# Substitutions in a nanobody designed against inorganic triphosphatase

The target is inorganic triphosphatase from Enterobacterales, possibly a single domain of the enzyme. The site spans several strands and neighbouring loop and helix residues. All structures and binding outcomes here are computed predictions, not experimental measurements.

Target sequence: MRQLEIELKLSVRPEAIKRIREKIICFRYTHFSLHKLSNIYFETVDHQLRRWDMGLRIRGCDGRYEMTIKTAGKVIGGLHQRPEYNVEINKLELNLLAFSREIWLKNTNIARLQSQLTTLFYTDFSREKWIVTYQGSEIKIVLYQGSIYAGARKKPIMEIELELKKGTLIELLEFVNIEGLRLANKSKAERGYSLVQHSDYDYIDTIYFLPHCNWHTMPIEQGLN

Starting nanobody: QVQLQESGGGLVQAGGSLRLSCAASGRTFSIYAMGWFRQAPGKEREFVAAIDGGNGDTYDADSVKGRFAISRDNAKNTVYLQMNSLKPEDTAVYYCAAGLVLRPRGKGFEDYYWGQGTQVTVSS

Here is the predicted structure of the unmutated complex.
Amino acid sequence: MRQLEIELKLSVRPEAIKRIREKIICFRYTHFSLHKLSNIYFETVDHQLRRWDMGLRIRGCDGRYEMTIKTAGKVIGGLHQRPEYNVEINKLELNLLAFSREIWLKNTNIARLQSQLTTLFYTDFSREKWIVTYQGSEIKIVLYQGSIYAGARKKPIMEIELELKKGTLIELLEFVNIEGLRLANKSKAERGYSLVQHSDYDYIDTIYFLPHCNWHTMPIEQGLN
Amino acid sequence: QVQLQESGGGLVQAGGSLRLSCAASGRTFSIYAMGWFRQAPGKEREFVAAIDGGNGDTYDADSVKGRFAISRDNAKNTVYLQMNSLKPEDTAVYYCAAGLVLRPRGKGFEDYYWGQGTQVTVSS
């Protein structure tokens, strides 16, 4: 059976953290270790990566570093993908030549692009995961807590993502009925860019209100994360 | 492969001023955050001030806010720490550091380049 994965992104008030944990332990669950992640995002002064719809970061986790480029996405056969290219690095330095040549436009001077890159914003957060069985549905839950920094400006990260691995959207929506949650639709990268530009970021409803429907073909969220 | 050289330390009376310099050599100076840490005898090395790469935003420790100012000259590959209204508790070895992000930010990225340090002594 082919089934689209349904994902909700929600902002979380601090008091809701306890309620989320309490709800999870009411059901059969698997808990995964909490990981602390740090990210540095890069751009040129004239926003060349943004014009190419590309995002560049280095992620640090448990003493390991990984460079990531996300490129412009395409929709193919009902799948929508923003290709993500990852390269593990041993030293905390950019090296764009470590990426496959195919990610770059044919005329790109990679060495020159790299010389024009600067740090743009940073994120520090913990990521904690569960898989919960709720009334026959299997729900993956990811809790993010931390901060986005851009210059002297700082914004909190306090978000939960829920992914329906198996089962129905109705059960997912029943599970997330927890006081202190609000819908969110922007990626951490988008929120970082907004913070750099002195723009307030918006949380926009990413849930489609479809009370009686087969969810095999309905995407809920597309974004750079 | 960034090499950092501090200068400008010395002995100064309380209430006085000093200006520290940190000259960087190597490629890609403008991408690095640059900053200062200090270590007093018997204490742990602590953050003082930093200036980010990119747009050059600054941040500093509360203990030096309003008294110290960090600045950057990309043409000379040099970062400066102007220290005013010095107090005896500012006495320490001051270290220049470079990294893509400096504490208190980027807690998983503490792989910095360090200078050798310059002594600052503030007498009563």

Numbering is sequential along each chain, not by antibody convention. Residues are the nanobody's unless labelled as the target's.

Initially, CDR3 supplies most contacts: L100, V101 and F109 gather around target I40, and R105 reaches target Y149 and G151. I31 in CDR1 meets target F42, while D52 in CDR2 hydrogen-bonds to target Y122.

(1) Mutant: Y to M at position 32; predicted classification: affinity-reducing. Neither side chain at this CDR1 position touches the target consistently, yet the pose shifts. R103 gains packing on target Y122 and a salt bridge to target D124, but L100 loses its backbone hydrogen bond to target Y122, and R105 releases target Y149 and G151. The tyrosine may support the binding loops indirectly. The starting design remains the current lead.

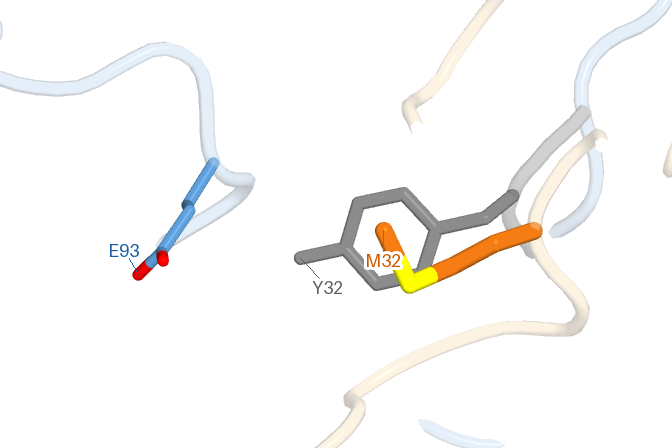
Y to M at position 32 near target E93, with the old side chain gray, the new one orange and target residues blue. These views use one predicted model apiece and draw its polar contacts as dashes; the text goes by what most predictions agree on, which may be fewer bonds.

(2) For the mutant with G to N at position 108 and F to R at position 109, we expect stronger binding than the current lead's. These CDR3 positions give up a backbone hydrogen bond to target S38 and broad packing that includes target I40, I58 and L92, and neither replacement makes a lasting contact. The nanobody repositions: L100's backbone hydrogen bond moves from target Y122 to target T119, R103 settles against target Y122 and D124, and R105 loses its hold. The benefit may come from this rearrangement, but cannot be assigned to either substitution. Both are carried forward.

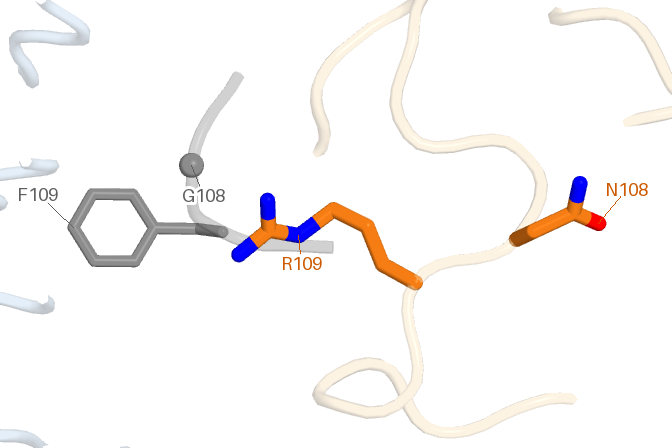
G to N at position 108 and F to R at position 109, with the earlier nanobody superimposed on the mutant's pose.

(3) As a result of P to E at position 104, much predicted affinity is lost. The CDR3 proline has no stable target contact, and the mutant cannot be placed reliably. Proline restricts the backbone and may shape the loop beside R103, although the added charge could also matter. P104 stays.

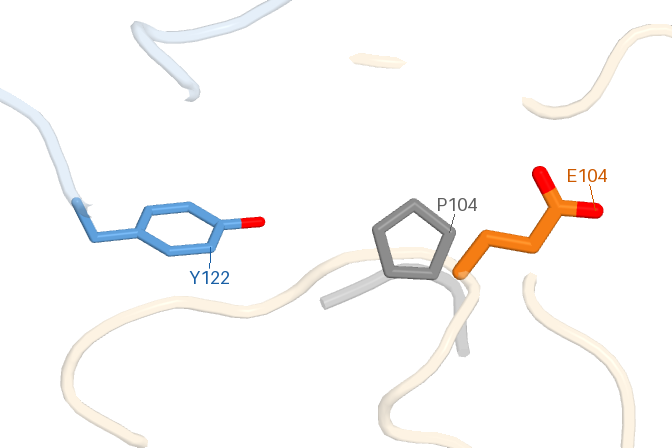
P to E at position 104, superimposed on the earlier pose, with target Y122.

(4) Relative to the current lead, G to L at position 54 with R to S at position 105 makes the predicted interaction neither stronger nor weaker. In CDR2, glycine only grazes target T118, whereas leucine rests against target V45 and T118. Serine drops R105's marginal contact with target Y149. The effects may be small or may cancel, and neither substitution is kept.

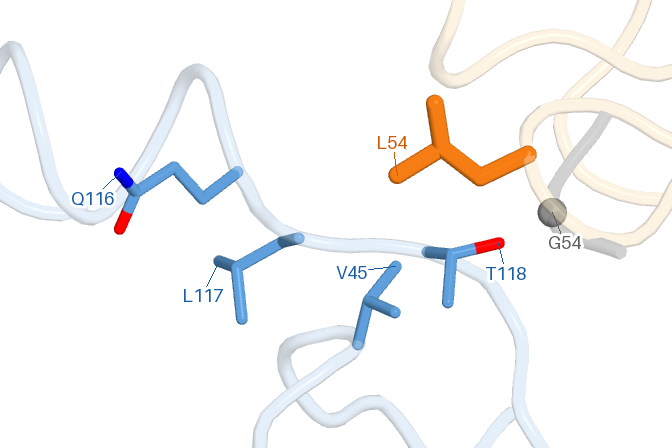
G to L at position 54, with target V45, Q116, L117 and T118.

(5) Mutant: D to Y at position 52; predicted classification: affinity-enhancing. The aspartate now scarcely reaches target G151, while tyrosine packs against it, plausibly because a flat ring suits the accessible backbone of a glycine. Nearby, D57 gains a salt bridge to target R153 and Y59 meets target A152. I31 moves from target F42 to target L94. This mutant becomes the current lead.

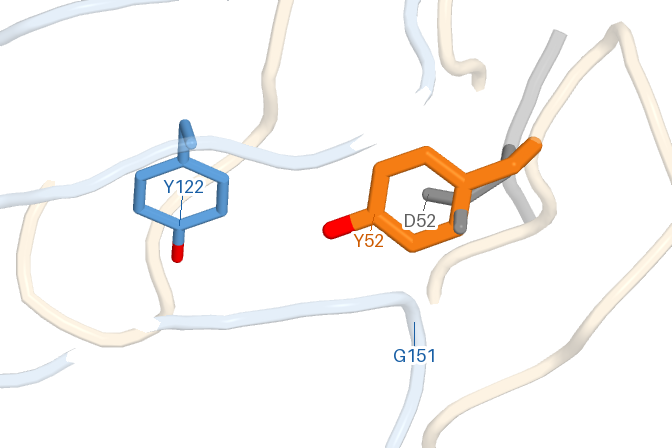
D to Y at position 52, with target Y122 and G151.

(6) With G to T at position 54 and R to G at position 103, we expect far weaker binding than the current lead's. Beforehand, G54's backbone hydrogen-bonds to target T118, and R103 lies against target Y122 while pairing with target D124. The mutant has no dependable pose. Losing the arginine is the likelier cause, since position 54 accepts leucine in mutant 4, but neither substitution is tested alone. Both are discarded.

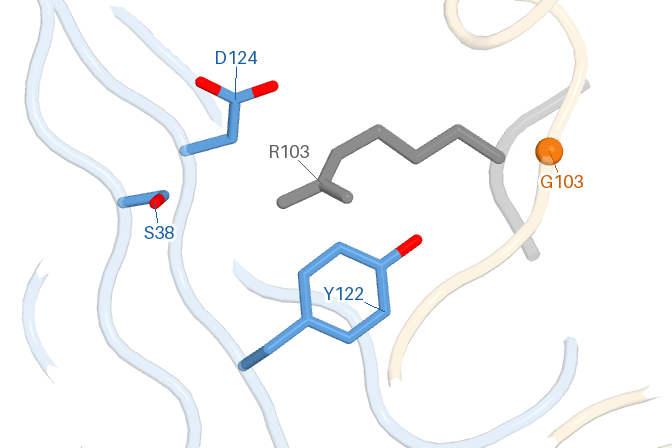
R to G at position 103, with target S38, Y122 and D124.

(7) As a result of Y to Q at position 59 and Y to D at position 113, predicted affinity is neither gained nor lost. Glutamine preserves the packing on target A152, while aspartate forfeits a CDR3 hydrogen bond to target E93. New contacts from T28 and S30 to target S115, and from Y52 to target T119, may compensate. The current lead stands.

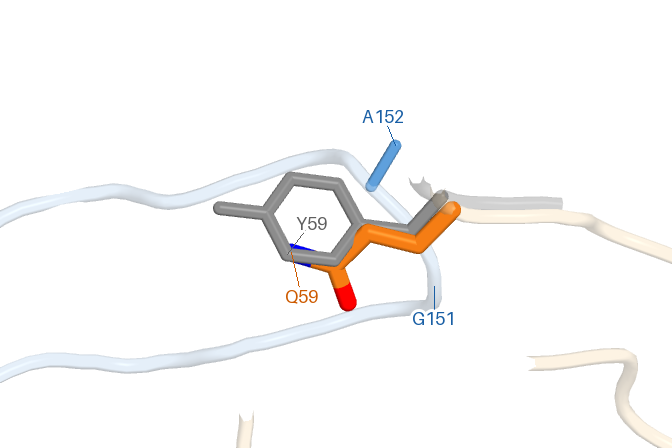
Y to Q at position 59, with target G151 and A152.

(8) Relative to the current lead, I to L at position 31 leaves the modelled interaction about as strong. Leucine retains isoleucine's contacts with target L94 and L117 and adds target F42 and T118. Touching more residues brings no evident benefit here, and the substitution is not kept.

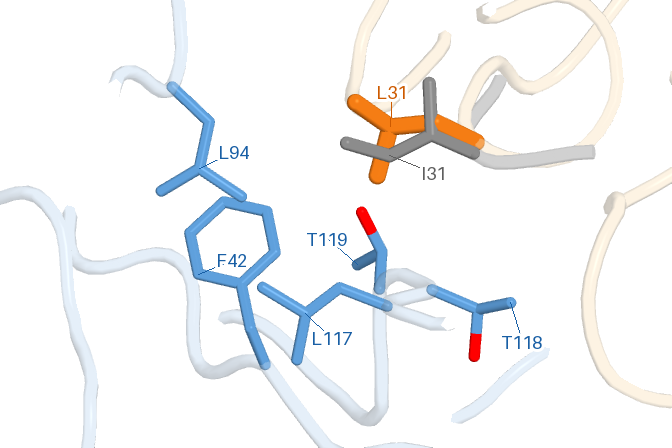
I to L at position 31, with target F42, L94, L117 and T118.

(9) Mutant: I to L at position 31 and N to T at position 55; predicted classification: affinity-neutral. Leucine repeats its wider packing, and threonine loses a faint CDR2 contact with target R153. Comparison with mutant 8 suggests that N55 contributes little. Neither substitution is adopted.

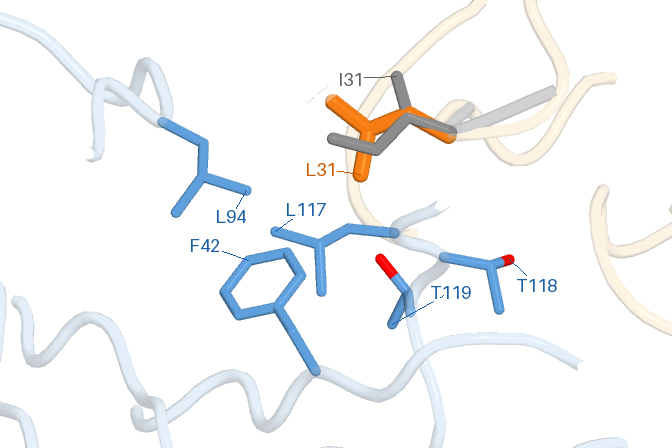
I to L at position 31 in the double mutant, with target F42, L94, L117 and T118.

(10) For the mutant with I to T at position 31 and L to Y at position 100, we expect stronger binding than the current lead's. Tyrosine keeps leucine's packing on target I40, F42 and L92 and its backbone hydrogen bond to target T119. It also reaches target E93 and L94, hydrogen-bonding to the latter's backbone. The smaller threonine exchanges target L94 for target S115 and stays on target L117. A ring with a polar tip seems to suit this hydrophobic patch edged by backbone, and threonine may make room, but their contributions are not separated. Both are carried forward.

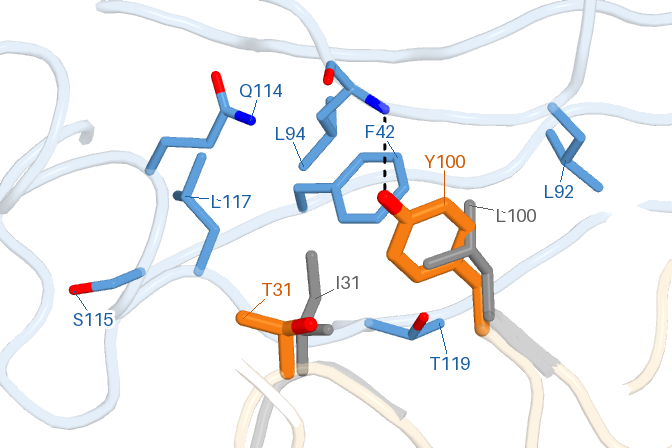
L to Y at position 100 and I to T at position 31, with target F42, L92, L94, S115 and L117.

(11) As a result of V to H at position 101 and R to N at position 105, predicted affinity falls sharply. Histidine keeps valine's contact with target Y122 but loses target I40, and asparagine loses glancing contacts with target D124 and Y149. T31 trades its packing for a hydrogen bond to the backbone of target L117. Given R105's marginal role, a poor fit of the larger, polar histidine is the likelier explanation. The current lead is unchanged.

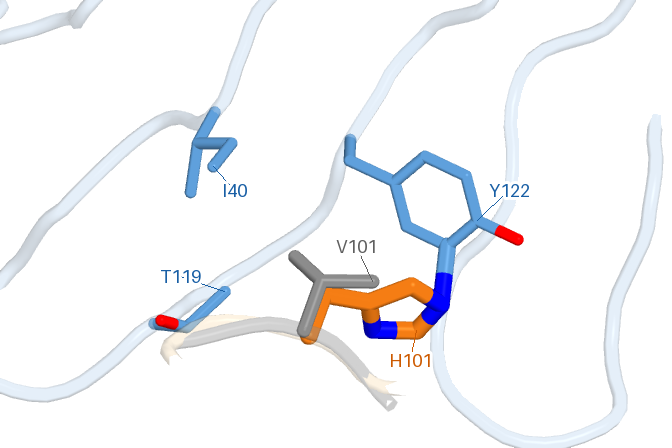
V to H at position 101, with target I40, T119 and Y122.

(12) Relative to the current lead, N to S at position 55 with R to G at position 105 makes the computed interaction neither stronger nor weaker. Position 55 has no persistent contact before or after, and glycine removes only light touches on target D124 and Y149. G54 gains a backbone hydrogen bond to target T118 as T31 leaves target S115. Both original side chains appear dispensable, but the current lead is retained.

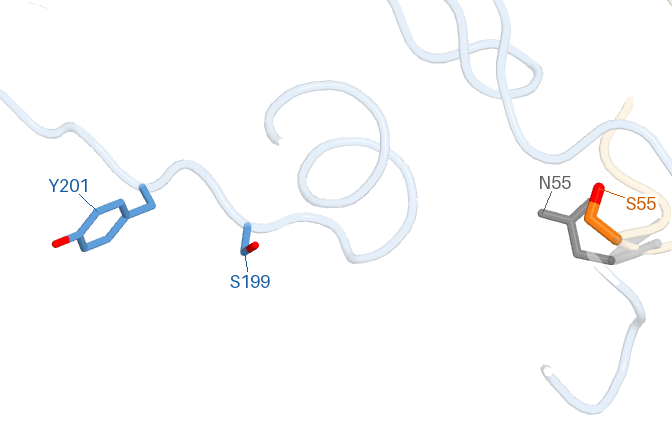
N to S at position 55, with target S199 and Y201.

(13) Mutant: S to T at position 30 and T to Y at position 58; predicted classification: affinity-neutral. In CDR1, T30 turns a slight contact with target S115 into a hydrogen bond to its backbone. In CDR2, position 58 still only skims target A152, now along with target G151. T31 swaps packing on target S115 for a hydrogen bond to target L117's backbone, and Y52 meets target T119. The new bonds may merely replace bonds to water. Neither substitution is kept.

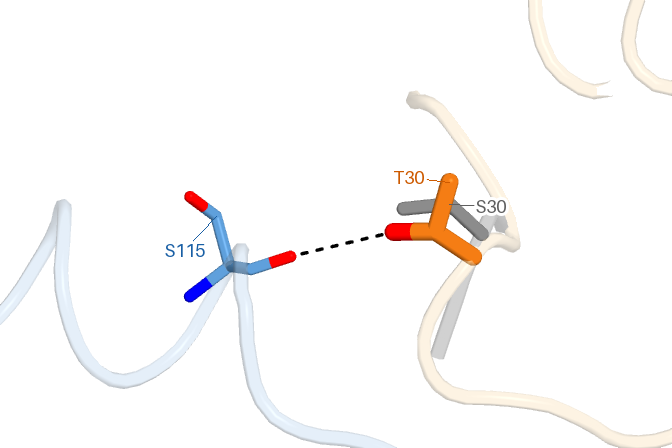
S to T at position 30, with target S115.

(14) With T to K at position 31 and Y to R at position 100, we expect far weaker binding than the current lead's. Arginine still contacts target F42, L92 and T119 and bonds to target L117's backbone, but loses target I40, E93 and L94. Position 31 moves from target S115 and L117 to target Q116 and T118. Two flexible, positively charged side chains probably suit this largely hydrophobic surface poorly, though their individual effects are unknown. Both are discarded.

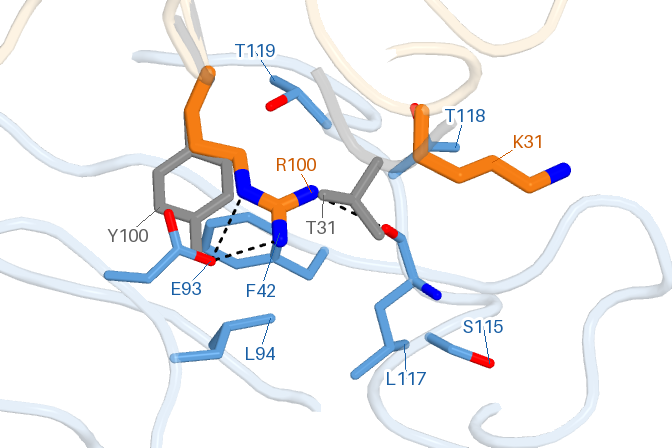
Y to R at position 100 and T to K at position 31, with target F42, E93, L94, L117 and T118.

Mutant 10 is the best design overall and is predicted to bind far better than the start. It carries T31, Y52, Y100, N108 and R109.

Final nanobody: QVQLQESGGGLVQAGGSLRLSCAASGRTFSTYAMGWFRQAPGKEREFVAAIYGGNGDTYDADSVKGRFAISRDNAKNTVYLQMNSLKPEDTAVYYCAAGYVLRPRGKNREDYYWGQGTQVTVSS

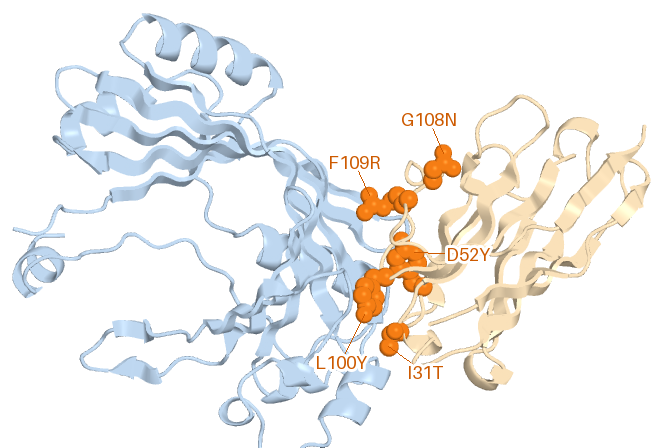
The final complex, with the target pale blue, the nanobody pale orange and side chains that differ from the start as orange spheres.

The predictions favor an interface carried by CDR3: tyrosine at 100 across target I40, F42 and L92 to L94; a compact hydrophobic residue at 101 against target I40 and Y122; and arginine at 103 pairing with target D124. D111 adds packing on target L92. Around this core, they favor a modest, uncharged residue at 31 and tyrosine over aspartate at 52, although Y52 is not among the final design's main contacts. N108 and R109 are favored as a pair, apparently through the pose. Several of these preferences rest on double substitutions.

Positions 30, 55, 58, 59 and 105 appear tolerant, and extra contacts alone do not ensure a gain. The predictions argue against positive charges at 31 and 100 together, and probably against histidine at 101 or glycine at 103. They also caution against replacing Y32 or P104, which matter despite lacking stable contact with the target.